The target is mouse single-stranded DNA cytosine deaminase.

Target sequence: MDSLLMKQKKFLYHFKNVRWAKGRHETYLCYVVKRRDSATSCSLDFGHLRNKSGCHVELLFLRYISDWDLDPGRCYRVTWFTSWSPCYDCARHVAEFLRWNPNLSLRIFTARLYFCEDRKAEPEGLRRLHRAGVQIGIMTFKDYFYCWNTFVENRERTFKAWEGLHENSVRLTRQLRRILLPLYEVDDLRDAFRMLGF

Starting minibinder sequence: SEEERAIQEEILEIAEEISPELRDIFKRIYDNNGVVTKEEKEKIMDLLEQSPEKAQAILLLFLDLIVEAEEDGEPVSERKKELIKRFLNQ

The two are predicted to dock like this:
């Protein structure tokens, strides 16, 4: 019988936000599904997924949630904590799924930003998700602490941050902001640089 | 501070993606305590115009740097405070 919870070593290995995470080919996705009632509600489900040969974890989740036969008269909030941000193709599919399921809202907190060799497609995928109303962020200590206590077989051990967790989270957040902010007019940028003394 | 140096390195990395020359100019300015010559001003603007997306990224990082310096006690001019409001506090 498989554990509902992730083992400590798996969580730490896959979710560490180190600057070079080469060799981490798998993506883990921790999820929480709740109803968006006006009052605080318990989660309807939580768990974790990992990608399988030929299928990315984001698409596995979409298939999973499709089988729920969600009540179209009720609103649901899905939260993802992912070890890698989605690739372009997955971002596109997720955005389309949400367009056809307006009673679902999604927020994504990712440990690391994924870029393939092209490096141009993934930023556009993130922008597409953002335009579709998805809240996208980088995992902070608060998110790691939550995930440790929610998704990990922690044996009552307290979450311990690794060296550089905060600094890397801040750096990735600045990078994500650069991806998601709309481009300002050239004249506005020029004026701003002049005011800085350039 | 260590955070300020991290932001400065990010600026240099993006500047290099535009042009190694722009990186060298920014590095020189950092090494000379922020003094920008007239020739450097013109060259910087010419190079930044090559990529508005990267220019915007550099602008946001310069503003982040100013915020970090203010937290360390450095005075911030009203012009710079206006820029922070306009671009960082949307």
């Amino acid at each position: 019988m498989d554990s509902l919870l992730m083992k400590q070593k798996k969580f730490l290995y896959h979710f560490k936000n180190v600057r070079w995470a080469k060799g981490r080919h798998e993506t883990y996705l921790c999820y929480v599904v709740k109803r968006r009632d006006s009052a605080t509600s318990c989660s309807l489900d939580f768990g974790h997924l990992r990608n399988k040969s030929g299928c990315h974890v984001e698409l596995l989740f979409l298939r999973y949630i499709s089988d729920w036969d969600l009540d179209p008269g009720r609103c649901y909030r899905v939260t993802w904590f992912t070890s890698w941000s989605p690739c372009y193709d997955c971002a596109r599919h997720v955005a389309e799924f949400l367009r056809w399921n307006p009673n679902l809202s999604l927020r994504i907190f990712t440990a690391r930003l994924y870029f393939c060799e092209d490096r141009k497609a993934e930023p556009e995928g993130l922008r597409r998700l953002h335009r579709a109303g998805v809240q996208i962020g980088i995992m902070t200590f608060k998110d790691y602490f939550y995930c440790w206590n929610t998704f990990v077989e922690n044996r009552e051990r307290t979450f311990k941050a690794w060296e550089g967790l905060h600094e890397n989270s801040v750096r990735l957040t600045r990078q994500l902001r650069r991806i998601l902010l709309p481009l300002y007019e050239v004249d506005d940028l020029r004026d701003a640089f002049r005011m800085l003394g350039f | 501070s260590e955070e300020e140096r991290a932001i400065q390195e990010e600026i240099l990395e993006i500047a290099e993606e535009i042009s190694p020359e722009l990186r060298d100019i920014f590095k020189r300015i950092y090494d000379n305590n922020g003094v920008v010559t007239k020739e450097e001003k013109e060259k910087i603007m010419d190079l930044l115009e090559q990529s508005p997306e990267k220019a915007q990224a550099i602008l946001l990082l310069f503003l982040d740097l100013i915020v970090e310096a203010e937290e360390d006690g450095e005075p911030v001019s009203e012009r710079k405070k206006e820029l922070i409001k306009r671009f960082l506090n949307q």

Every structure and binding effect described here was predicted by computation rather than measured.

## Trial 1: L60K/D64W/I66W

All three mutations lay in the binder's helix 4. L60 had grazed target R177 and L181, I66 had grazed target L196, and D64 had rested against target R174 while forming a salt bridge with R177.

As a result of L60K/D64W/I66W, predicted affinity fell sharply, and the starting design remained the current lead. No reliable bound arrangement emerged. Removing an acid and adding a lysine beside arginines probably hurt, and the tryptophans may have crowded the interface.

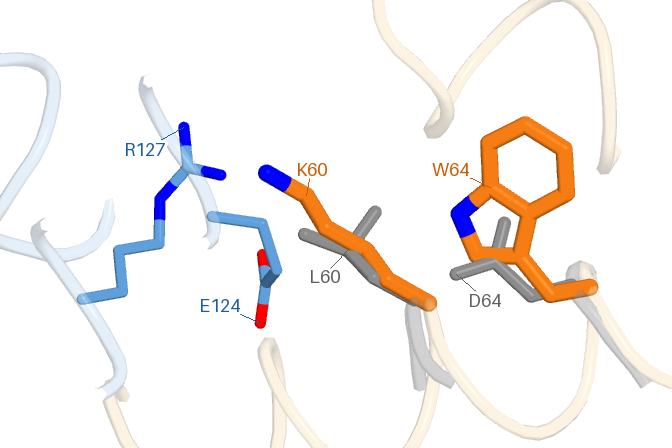
L60K/D64W with the old binder laid onto the new pose, showing old side chains in gray, new ones in orange and target E124 and R127 in blue. In every panel, a dashed line is a polar contact in that particular model; the description keeps to bonds found in a majority of the models.

## Trial 2: E2A/V35N

Neither binder E2, in helix 1, nor V35, in a loop, had made a lasting contact with the target.

The binder with E2A/V35N was expected to bind slightly more avidly, and it became the current lead. The new side chains also stayed clear of the target, although binder L60 and L88 settled against target L181 and R177, respectively. Any benefit was presumably indirect.

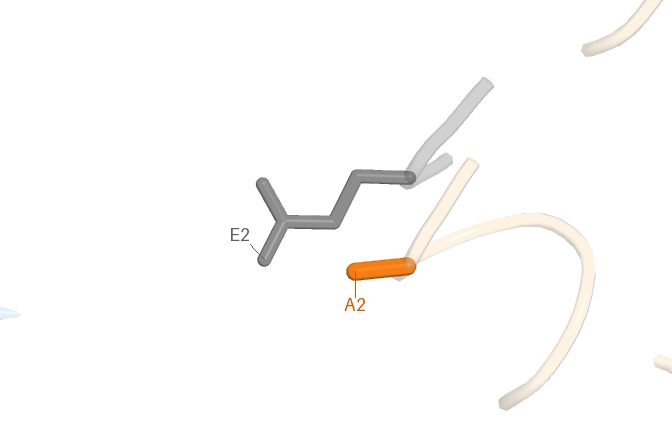
E2A, with no target residue near enough to be drawn.

## Trial 3: E10W/L61E

Binder E10, in helix 1, had formed salt bridges with target R174 and R178. L61, in helix 4, had only brushed that same R178.

With E10W/L61E, recognition of the target was predicted to deteriorate, and the pair was dropped. W10 lay against target R171 and R174, while binder E61 and E17 paired with target R174 and R178, respectively. Binder E3, however, lost its bridge to R174, and the recent L60 and L88 contacts disappeared. New charge pairs apparently could not make up for the arrangement they displaced.

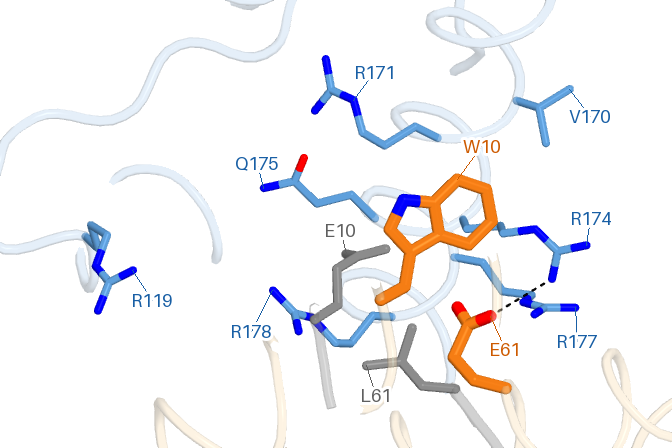
E10W/L61E among target residues including R171, R174, R177 and R178.

## Trial 4: I14Y/R79M

Binder I14, in helix 1, had no regular target partner, whereas R79, in helix 5, had leaned on target M195.

What I14Y/R79M did to modelled binding was reduce it slightly, so the current lead stood. M79 kept the M195 contact, and Y14 just reached target R119. Binder E10 turned toward target R119 and Q175 and gave up R174, an exchange that may explain the small loss.

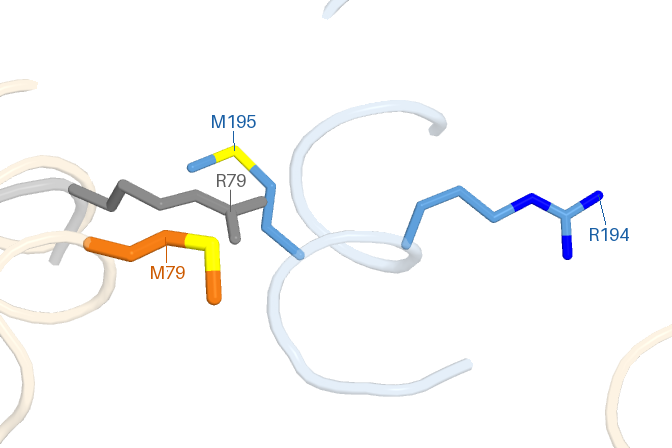
R79M beside target R194 and M195.

## Trial 5: K41T/Q90A

Binder K41, in helix 3, had lain against target F198. Q90, the binder's last residue, had lightly touched target L181 and Y184.

Variant K41T/Q90A was predicted to be affinity-preserving and was not adopted. T41 still met target F198, and A90 still skimmed target Y184. This suggested that neither the lysine's charge nor the glutamine's amide was essential.

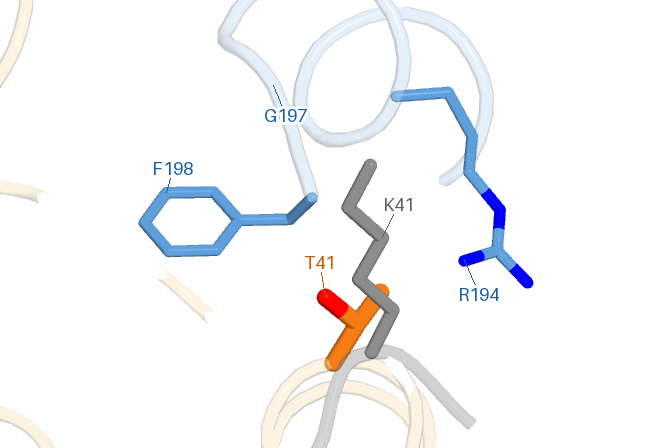
K41T with target R194, G197 and F198.

## Trial 6: K41I/Q56I/I58A

Binder K41, next to target F198, changed along with two helix 4 residues. Q56 had hydrogen-bonded to the backbone of target P182 and Y184 while nestling among L183, Y184 and L189. Binder I58 had pressed on target F193.

What K41I/Q56I/I58A produced was far weaker predicted binding, and the variant was discarded. It gave no trustworthy complex to inspect. An isoleucine side chain cannot make glutamine's hydrogen bonds, which made Q56I a suspect, though shortening I58 could also have cost hydrophobic packing.

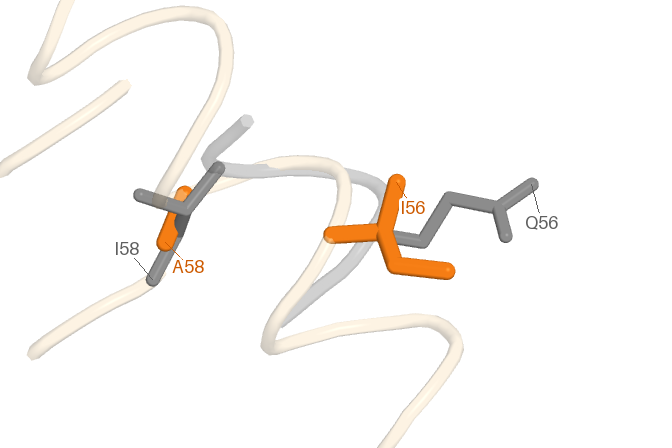
Q56I/I58A with the old binder laid onto the new pose and no target residue within drawing range.

## Trial 7: E49I/Q56I

Q56I again replaced the glutamine that bonded to the target backbone. This time it was joined by a mutation of binder E49, the helix 3 salt-bridge partner of target R190.

As a result of E49I/Q56I, computed affinity dropped steeply, leaving the current lead in place. Again the binder could not be placed with confidence. Two large losses sharing Q56I pointed to its hydrogen bonds as an anchor, although neither trial isolated it and the missing acid may also have mattered.

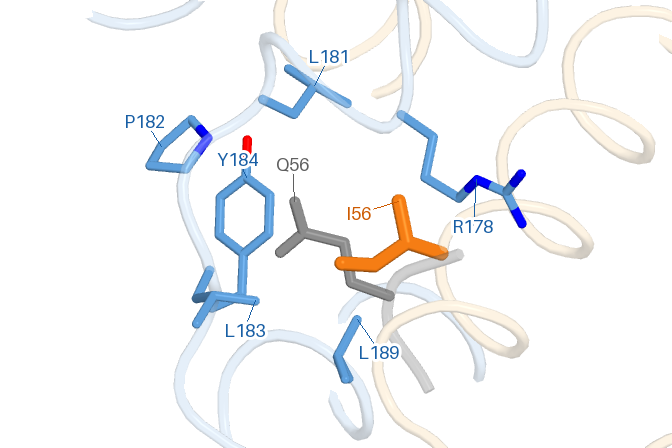
Q56I surrounded by target residues including P182, L183, Y184 and L189.

## Trial 8: F26V/I29D/L63I

In the binder's helix 2, F26 had packed against target F198, with I29 at the edge of that contact. Binder L63, in helix 4, had grazed target L196.

The binder with F26V/I29D/L63I was expected to bind less avidly than the current lead and was set aside. None of the new residues held a target contact, and binder E10 lost its bridge to target R174. A smaller side chain and a new charge probably made a poorer pocket for the nonpolar ring of F198.

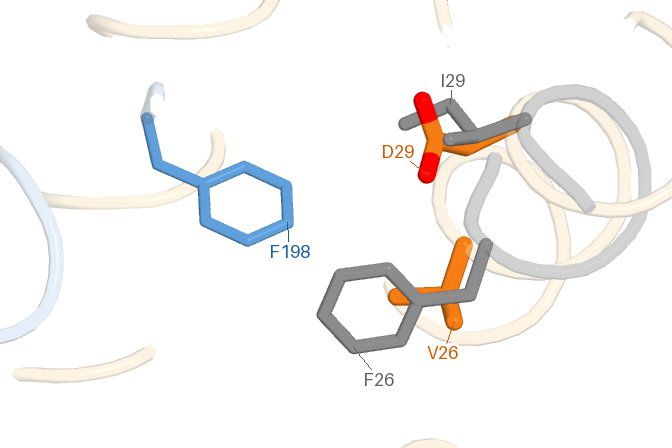
F26V/I29D with target F198.

## Trial 9: F62N/E71K

Both positions lay in the binder's helix 4. F62 had contacted target F193, L196 and F198, while E71 had no consistent partner.

With F62N/E71K, recognition of the target was predicted to improve, and this variant became the current lead. N62 retained only the F198 contact, but binder I29 now closed on target F198 and binder L63 on target L196. Removing a large ring may have let its neighbors fit more closely, a reminder that bulk does not always help at a hydrophobic patch. An indirect contribution from E71K could not be excluded.

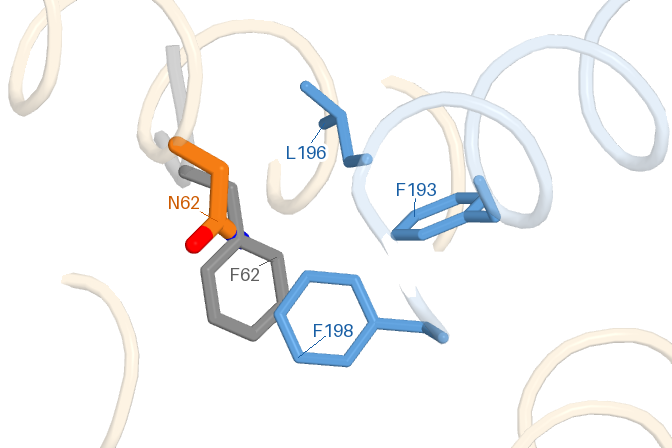
F62N facing target F193, L196 and F198.

## Trial 10: N62F/L83V

N62F restored phenylalanine where the asparagine had touched target F198. L83V shortened a helix 5 residue that had sat against target A192, M195 and L196.

What N62F/L83V did to predicted binding was reduce it, and neither mutation was kept. F62 regained target F193, but binder I29 lost its packing against target F198, and V83 no longer reached target A192. This fitted the idea that a ring at position 62 obstructed its neighbors, though the shorter V83 was also a plausible cause.

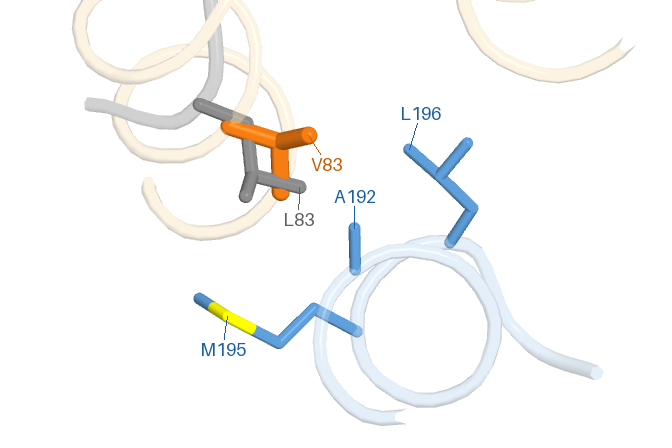
L83V next to target A192, M195 and L196.

## Trial 11: E53F/N62Y/D64Q

Along the binder's helix 4, E53 had brushed target L183 and N62 had met target F198. D64 had lain against target R174 and paired with R177.

Variant E53F/N62Y/D64Q was predicted to be strongly affinity-lowering and was rejected. Without a dependable pose, contacts could not explain the loss. The variant did, however, repeat two features of earlier setbacks: an aromatic ring at position 62 and removal of the acid at 64.

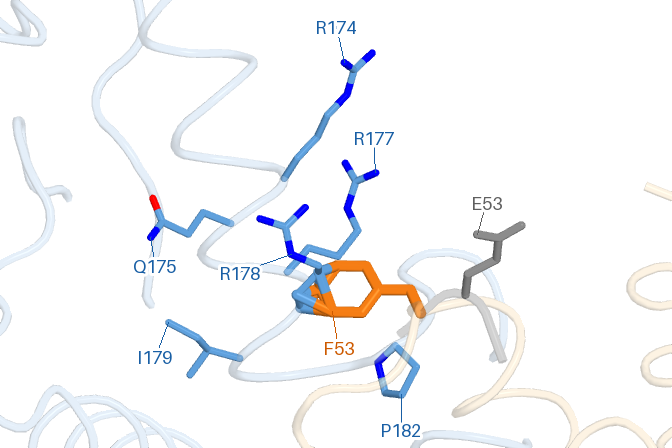
E53F with the old binder laid onto the new pose, near target residues including R174, R177, R178 and P182.

## Trial 12: I44V/L59F

Binder I44, in helix 3, had flanked target F198, and L59, in helix 4, had covered target A192 and F193.

What I44V/L59F produced was essentially unaltered binding in the model, so the current lead was retained. V44 still reached target F198, and F59 spread over target L189, A192, F193 and L196. Meanwhile, binder I29, P52 and Q56 lost packing against target F198, L183 and L189, respectively. The gains and losses seemed to cancel.

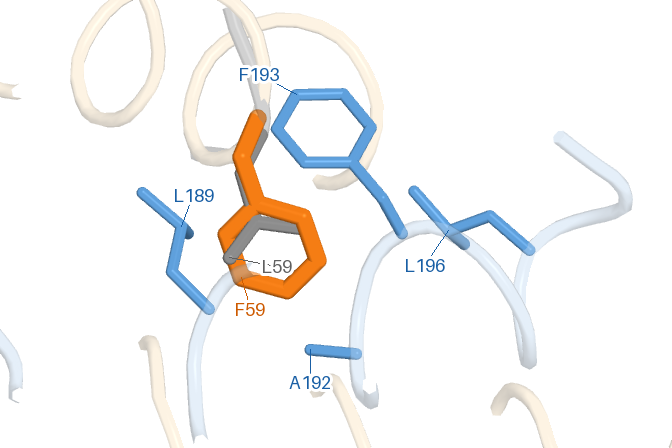
L59F against target L189, A192, F193 and L196.

## Trial 13: R79Q/F87Y

In the binder's helix 5, R79 had rested on target M195, and F87 on target Y184 and A192.

After R79Q/F87Y, predicted affinity held, and the pair was not carried forward. Q79 kept target M195, as methionine had earlier, suggesting that this contact needed no charge. Y87 kept target Y184 but not A192. Salt bridges from binder E3 to target R174 and from binder R86 to target D188 vanished at no evident net cost.

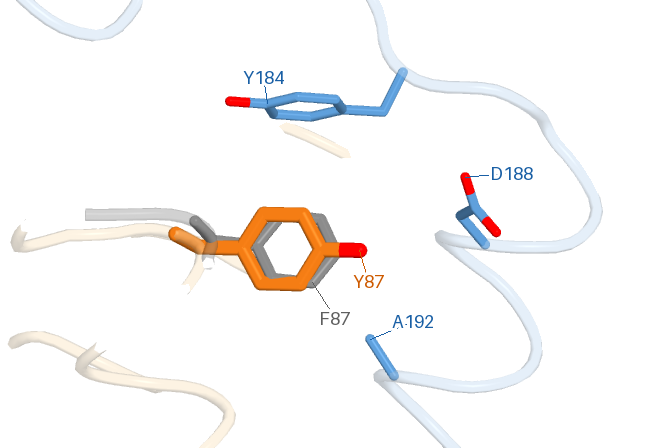
F87Y alongside target Y184, D188 and A192.

## Trial 14: E3D/E42Q

Binder E3, in helix 1, had formed a salt bridge with target R174. E42, in helix 3, had made no persistent contact.

The binder with E3D/E42Q was expected to bind about as avidly as the current lead, which it did not replace. Neither new residue engaged the target, aspartate probably being too short to reach R174. The bridge from position 3 again looked dispensable, although added packing by binder E10, L59 and L60 may have compensated.

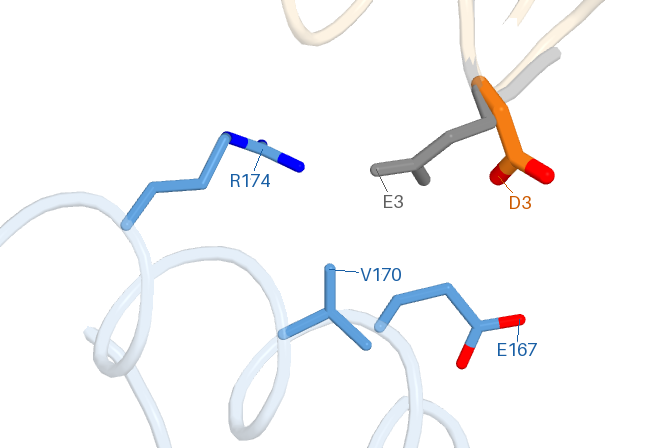
E3D with target E167, V170 and R174.

## Trial 15: V36K/I66V/R86K

Binder V36, in a loop, had touched target F198, and I66, in helix 4, had skimmed target L196. Binder R86, in helix 5, had formed a salt bridge with target D188.

With V36K/I66V/R86K, recognition of the target was predicted to improve slightly, and the variant became the current lead. K36 still packed against target F198, presumably through its hydrocarbon stem, and V66 remained marginal. K86 lay against target Y184 instead of pairing with D188. Binder K80 gained target L196, while binder I29 and Q56 lost some packing. These mixed changes did not single out a cause.

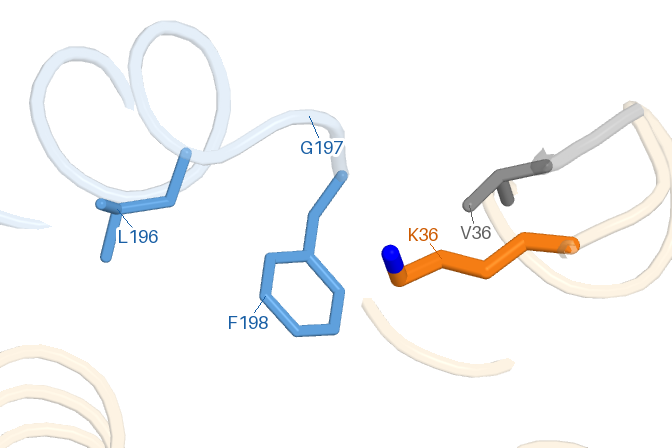
V36K near target L196, G197 and F198.

## The resulting design

The best design overall carried E2A/V35N/V36K/F62N/I66V/E71K/R86K. It was predicted to bind far better than the starting design, with moderate confidence in its modelled interface.

Final sequence: SAEERAIQEEILEIAEEISPELRDIFKRIYDNNGNKTKEEKEKIMDLLEQSPEKAQAILLLNLDLVVEAEKDGEPVSERKKELIKKFLNQ

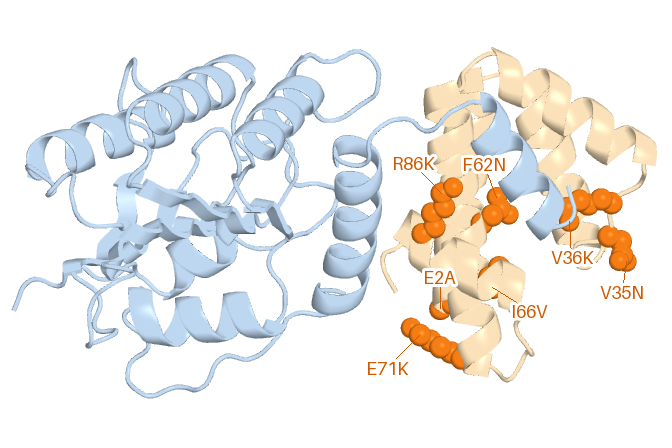
The whole final complex, with the target in pale blue, the binder in pale orange and side chains that differ from the start as orange spheres.

## What the predictions favored

The predictions favored a close, largely nonpolar fit around the target's C-terminal residues. Binder F26 and I44, helped by K36 and K41, surrounded target F198. Binder M45, L48, I58 and L59 covered target F193, while binder L83 and F87 together met target Y184, A192, M195 and L196. At binder position 62, designs with a compact asparagine fared better than those with an aromatic ring.

Among polar contacts, they favored binder Q56 for hydrogen bonds to the backbone of target P182 and Y184, and the binder acids E10, E49 and D64 opposite target R174, R190 and R177, respectively. Binder positions 3, 41, 44, 59, 79, 87 and 90 each tolerated a substitution.

Because mutations always came in groups, the cautions are inferences. The predictions argued against replacing binder Q56 with a hydrophobic residue, removing the acids at 10, 49 or 64, shrinking F26 or L83, placing an acid beside target F198, and crowding position 62 with a ring.